# Fitting a nanobody to a DNA-entry nuclease

How do you grip a surface that is partly greasy and partly charged? This site on the DNA-entry nuclease of Heyndrickxia oleronia, spread over helices and a loop, puts leucines and aromatic rings beside an arginine and an aspartate. A binder has to cover the nonpolar parts without stranding the charges.

The target sequence, possibly a single domain of the protein: MEEQVVYDKLGRMKYNPEFHENHNKPYTTKEIAYICKNFKVMPIKTLALSVGRTENAVRYLVDRLKRDDLFDFYLKHEL

The starting binder, a 116-residue nanobody: QVQLVESGGGLVRTGGSLRLSCAASGSIYGSLVFKWYRQAPGLQREWIATINPEGITYYASSVEGRFTGSRENEETVYLYLNNLEPEDTAVYYCEVFLIGRVEYYWGQGTQVTVSS

The predicted pose of the binder on its target:
Amino acid sequence: MEEQVVYDKLGRMKYNPEFHENHNKPYTTKEIAYICKNFKVMPIKTLALSVGRTENAVRYLVDRLKRDDLFDFYLKHEL
Amino acid sequence: QVQLVESGGGLVRTGGSLRLSCAASGSIYGSLVFKWYRQAPGLQREWIATINPEGITYYASSVEGRFTGSRENEETVYLYLNNLEPEDTAVYYCEVFLIGRVEYYWGQGTQVTVSS
């Protein structure tokens, strides 16, 4: 059976192992810095796929980083 | 899982000092952000300090100049409470944010009571 891509009510791809190989794996420091550096310049769907995670997971991470004043910290981090 | 244990609370007179500690243990991965909160009876929990992964500290205006946070190591932080006043009476809580897992854990709290 061919695997079907499923979307939530906001049009975001739900977890799919073919696309989200890093789902629920801890983020590394380099990965977080990469996400922060590209968040404003790369479409979120593209960014999420590039790190093998759902769009919702990446949005949640960024939201938490901004809440805790860590976004700029990682934005400046050397890769 | 991660466990947090606060300690160091107690009864102290106005003008006194205490040192609170928060120790994280268990399945710790990556960098940690520690935050201190307090909650007096009948009030909402109030943020009072943040200690980031590099040990840089931030304070609420209500405690700045009197309280000092420090990081002992990656898993343990202190909060030094100086020039305590009766209005500092509260249960003090530690929160840890496991950045890599985007998870939050809370300790049980430690009681601080400041008498006149």

Numbering runs sequentially along each chain, with no antibody scheme. Every structure and binding outcome here is computed, not measured.

At the start, the nanobody's CDR3 loop lies across the target from Pro26 and Tyr27 to Arg64, Asp68, Leu70 and Tyr74. CDR1 reaches Pro26, Asp68 and Leu70, while CDR2 touches Phe73. Each variant edits the nanobody and is compared with the working design, the best one so far.

## 1. Is the leucine 98 to alanine variant a stronger binder than the working design?

Prediction: yes, stronger. Neither side chain at this CDR3 position keeps steady contact with the target, so the contacts do not explain the gain. A smaller residue may help the loop settle into shape. Ala98 joins the working design.

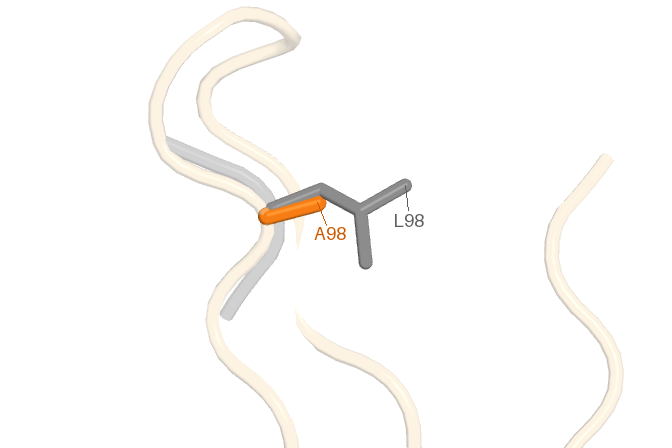
Leucine 98 to alanine, with the old side chain gray and the new one orange; target residues, blue in these close-ups, are too distant to appear here. Each close-up shows one of several predicted models, with close polar atoms joined by dashes; the description keeps to bonds found in a majority of the models.

## 2. How does tyrosine 104 to aspartate stack up against the working design?

Prediction: far behind it. In CDR3, Tyr104 rests against the target's Arg64 and hydrogen bonds to its Asp68. With aspartate, no reliable binding arrangement emerges. The edit removes the ring and brings a negative charge toward Asp68, and either could be costly.

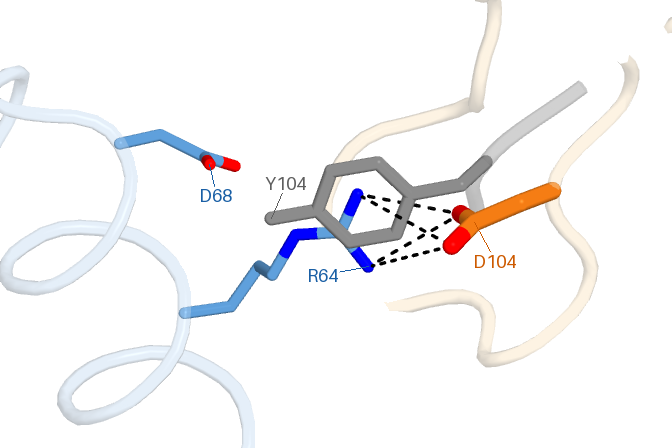
Tyrosine 104 to aspartate, with target Arg64 and Asp68.

## 3. Does binding drop when valine 33 changes to threonine?

Prediction: no, it stays about level. Val33, in CDR1, sits against the target's Leu70. Threonine keeps the branched shape but trades a methyl for a hydroxyl, and only grazes that leucine. A snug nonpolar contact here seems dispensable. The working design keeps valine.

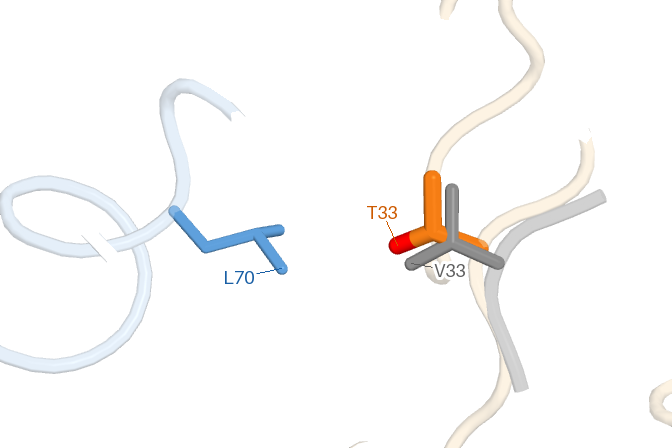
Valine 33 to threonine, with target Leu70.

## 4. Is glycine 100 to proline, with arginine 101 to aspartate, an upgrade or a downgrade?

Prediction: a large downgrade. The backbone of Gly100 in CDR3 hydrogen bonds to the backbone of the target's Tyr27, while Arg101 just brushes target Pro26. The variant cannot be placed with confidence. Proline restricts the backbone and lacks an amide hydrogen, which could spoil that pairing, but the charge reversal next door may also be responsible.

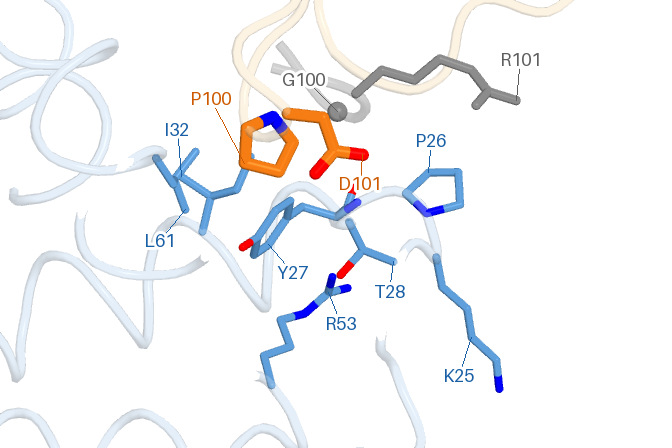
Glycine 100 to proline and arginine 101 to aspartate, overlaid on the earlier design's pose, with target residues including Pro26, Tyr27 and Thr28.

## 5. Does lysine 35 to histidine, with tyrosine 104 to arginine, make a stronger binder?

Prediction: no, much weaker. Both original residues engage the target's Asp68: Lys35 from CDR1 through a salt bridge, and Tyr104 through a hydrogen bond. The modelled complex becomes uncertain. Histidine is shorter than lysine and mostly neutral, and arginine would put a positive charge near target Arg64. Their separate costs are unknown.

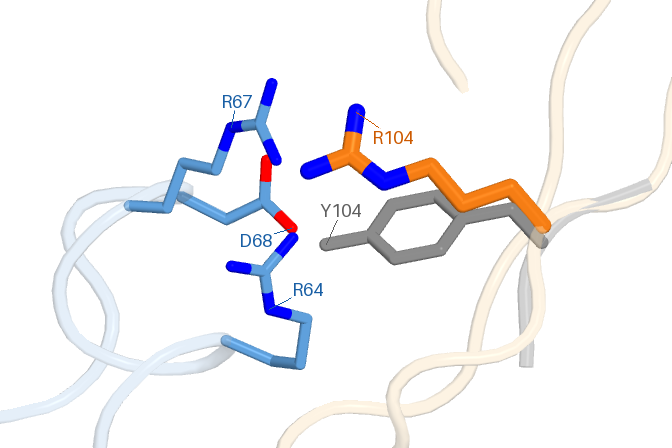
Tyrosine 104 to arginine, overlaid on the earlier design's pose, with target Arg64, Arg67 and Asp68.

## 6. Where do valine 33 to leucine and isoleucine 99 to leucine leave the design?

Prediction: behind the working design. Val33 and CDR3's Ile99 both lean on the target's Leu70, and Ile99 also meets target Tyr74. The variant has no dependable binding position. Both replacements are still greasy, so shape is the likelier problem: leucine branches farther from the backbone and may fit poorly at either spot.

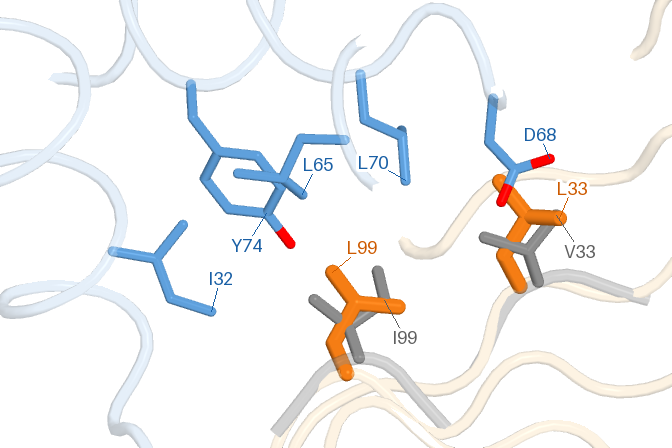
Valine 33 to leucine and isoleucine 99 to leucine, with target residues including Leu65, Leu70 and Tyr74.

## 7. After isoleucine 99 to valine, does binding go down?

Prediction: no, it holds roughly steady. One carbon shorter, valine keeps the contact with target Tyr74 but loses Leu70. Meanwhile the nanobody's Ser31 gains a hydrogen bond to Tyr74, which may offset the loss. Ile99 stays.

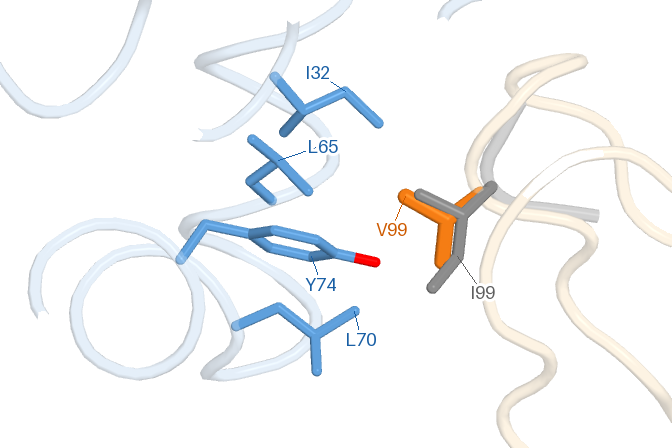
Isoleucine 99 to valine, with target Ile32, Leu65, Leu70 and Tyr74.

## 8. Is serine 31 to glycine a step up or a step down?

Prediction: neither, a sideways move. In the working design, Ser31 of CDR1 only skims the target's Thr29 and Tyr74. Glycine makes no lasting contact at all, which suggests that serine contributes little. The edit is not kept.

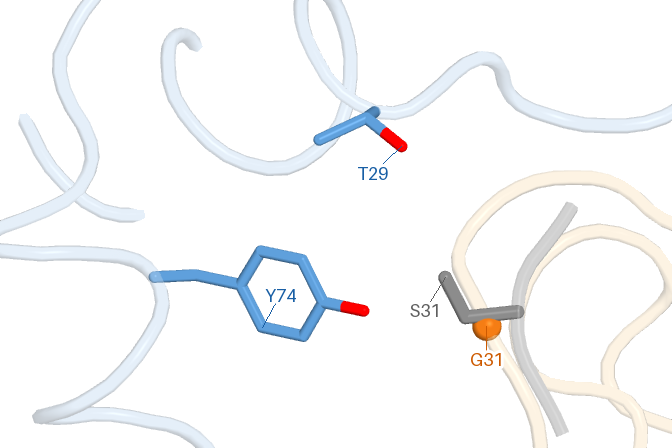
Serine 31 to glycine, with target Thr29 and Tyr74.

## 9. Does serine 31 to aspartate bind more strongly than the working design?

Prediction: yes, more strongly. Aspartate turns serine's glancing touch into a hydrogen bond with the target's Tyr74. A carboxylate reaches farther and is a good acceptor for a tyrosine hydroxyl, which plausibly explains the gain. The working design now carries Asp31 and Ala98.

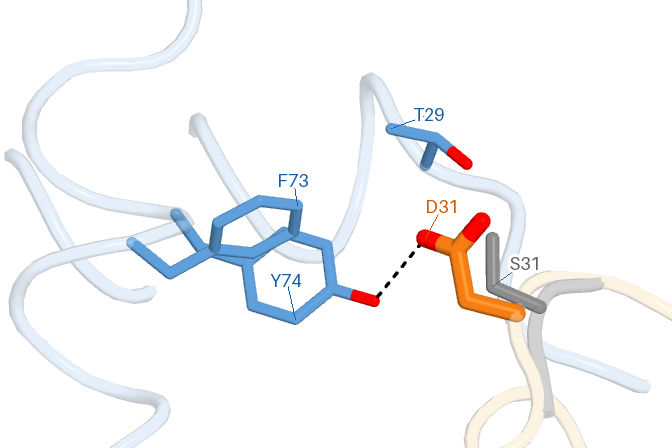
Serine 31 to aspartate, with target Thr29, Phe73 and Tyr74.

## 10. How does tyrosine 29 to valine, with tyrosine 104 to glutamate, compare?

Prediction: far behind the working design. CDR1's Tyr29 lies against the target's Pro26, and Tyr104 spans target Arg64 and Asp68. Without these rings, no convincing complex is found. The result echoes aspartate at 104, so glutamate is a suspect, although valine could contribute too.

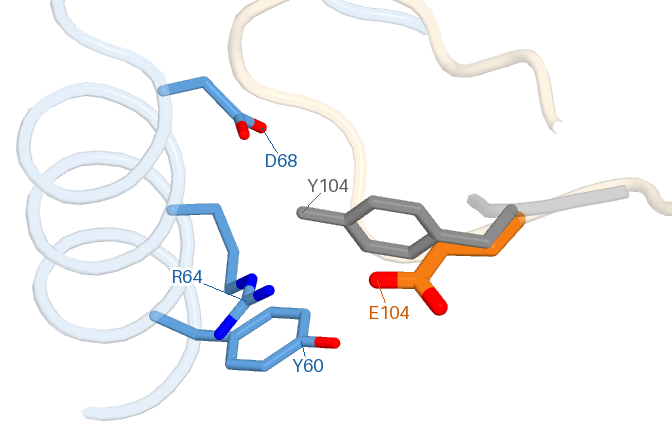
Tyrosine 104 to glutamate, overlaid on the earlier design's pose, with target Tyr60, Arg64 and Asp68.

## 11. Does binding fall with phenylalanine 97 to arginine?

Prediction: yes, sharply. Phe97 in CDR3 nestles against the target's Arg64, Asp68 and Leu70. Arginine might seem a natural partner for Asp68, yet the variant has no trustworthy placement. It probably gives up the ring's packing while forcing a charge next to a leucine and another arginine.

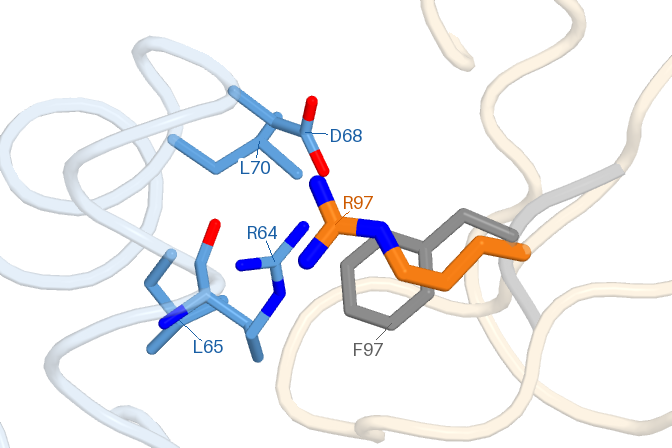
Phenylalanine 97 to arginine, overlaid on the earlier design's pose, with target Arg64, Leu65, Asp68 and Leu70.

## 12. Is glutamate 54 to valine an upgrade or a downgrade?

Prediction: neither, it comes out about even. Both residues rest on the target's Phe73 from CDR2. The contact seems to need only some side-chain carbon, with the charge mattering little. Glu54 remains.

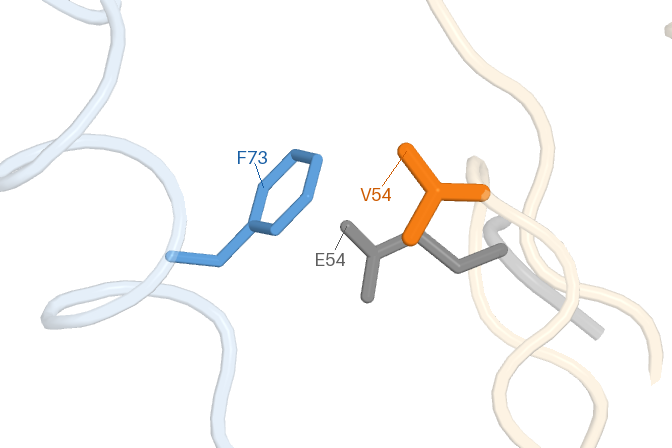
Glutamate 54 to valine, with target Phe73.

## 13. Is the tyrosine 104 to proline variant a stronger binder?

Prediction: no, far weaker. Proline has neither the aromatic face that meets target Arg64 nor the hydroxyl for target Asp68, and the binding geometry is left unresolved. It may distort the backbone as well. Since this replacement is uncharged, losing tyrosine itself looks like the common thread at 104.

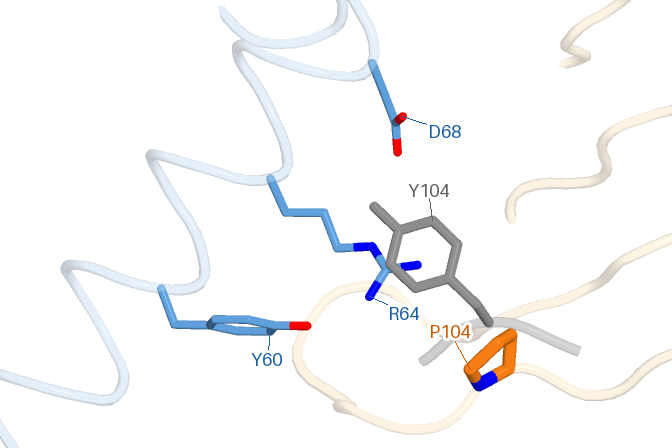
Tyrosine 104 to proline, with target Tyr60, Arg64 and Asp68.

## 14. How does aspartate 31 to lysine measure up to the working design?

Prediction: far behind it. A short acceptor for target Tyr74 gives way to a long, positive side chain, and the nanobody no longer docks convincingly. Losing the hydrogen bond is probably only part of it, since glycine lacked that bond and matched serine. Lysine's size or charge may clash with the site.

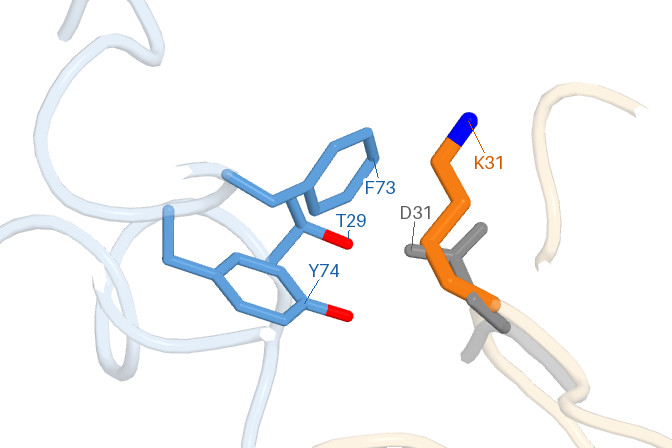
Aspartate 31 to lysine, overlaid on the earlier design's pose, with target Thr29, Phe73 and Tyr74.

## 15. Does aspartate 31 to phenylalanine lower binding?

Prediction: yes, by a lot. Phenylalanine cannot replace the hydrogen bond to target Tyr74, and again no clear binding mode appears, despite the target's nearby rings. Taken with lysine, this suggests that position 31 has little room for bulk, charged or not. Asp31 stays.

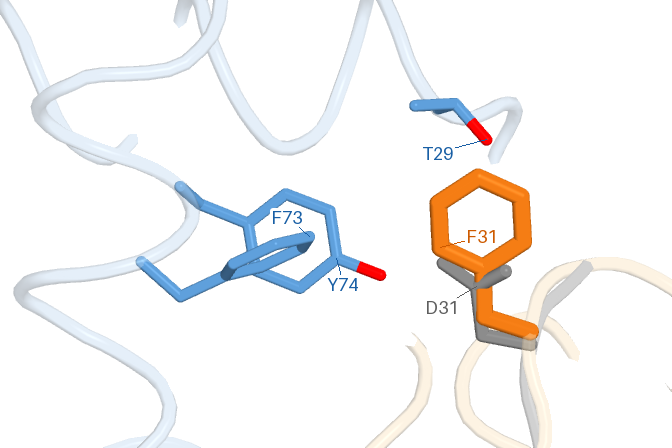
Aspartate 31 to phenylalanine, with target Thr29, Phe73 and Tyr74.

## 16. Is tyrosine 29 to phenylalanine a move up or down?

Prediction: neither, roughly level. Phenylalanine lies against the target's Pro26 as tyrosine does. Aromatic faces pair well with proline rings, and the hydroxyl appears unnecessary. The working design retains Tyr29.

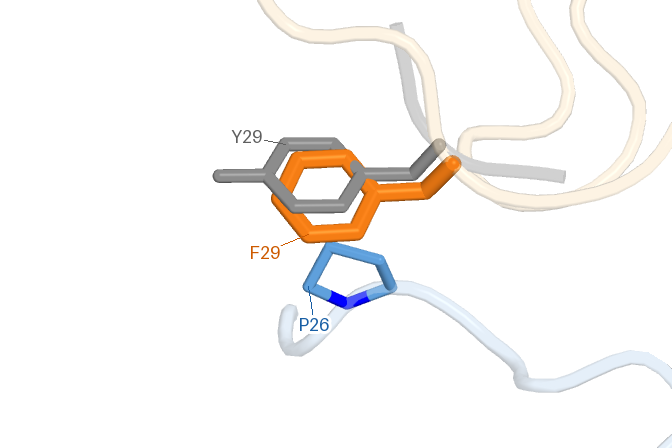
Tyrosine 29 to phenylalanine, with target Pro26.

## 17. Does valine 33 to asparagine, with glycine 100 to leucine, give a stronger binder?

Prediction: yes, much stronger. Leu100 preserves the backbone hydrogen bond to the target's Tyr27 and adds side-chain contact with target Tyr27 and Thr28. Asn33 sits against target Leu70, as valine did. Elsewhere, the nanobody's Asp31 now also presses on Tyr74, while its Phe97 loses touch with Asp68.

Covering surface that glycine left bare is an appealing explanation, but neither edit is tested alone, so the credit belongs to the pair. Both are kept.

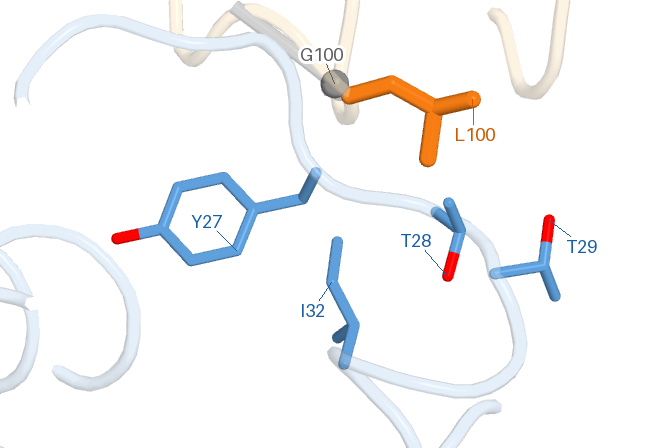
Glycine 100 to leucine, with target Tyr27, Thr28, Thr29 and Ile32.

## The resulting design

Variant 17 is the best overall, combining Asp31, Asn33, Ala98 and Leu100. It has a confidently modelled interface and is predicted to bind far better than the starting nanobody.

Its sequence: QVQLVESGGGLVRTGGSLRLSCAASGSIYGDLNFKWYRQAPGLQREWIATINPEGITYYASSVEGRFTGSRENEETVYLYLNNLEPEDTAVYYCEVFAILRVEYYWGQGTQVTVSS

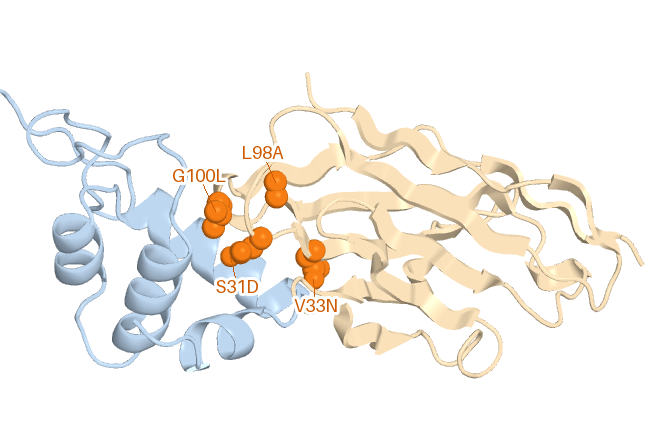
The whole final complex, with the target pale blue, the nanobody pale orange and the side chains that differ from the start as orange spheres.

## What this target wants

Around the target's Arg64, Asp68 and Leu70, the predictions favor aromatic rings at nanobody positions 97 and 104, with tyrosine at 104 supplying a hydrogen bond. Lys35 pairs with Asp68 and Val102 covers target Tyr27, Tyr60, Leu61 and Arg64, though neither is tested in isolation.

Near the target's Thr29 and Tyr74, they favor a compact acceptor at 31, where aspartate hydrogen bonds to both in the final model, and isoleucine or valine at 99. Along the target's loop, they favor leucine at 100 with its backbone bond to Tyr27 intact, in a design that also has asparagine at 33. Alanine is preferred to leucine at 98, without any steady target contact. There is more freedom at 29, where tyrosine and phenylalanine both serve, and at 54, which accepts glutamate or valine.

The predictions argue against bulk at 31, arginine at 97 and every replacement tried for Tyr104. They also disfavor leucines at both 33 and 99, and proline at 100 combined with aspartate at 101.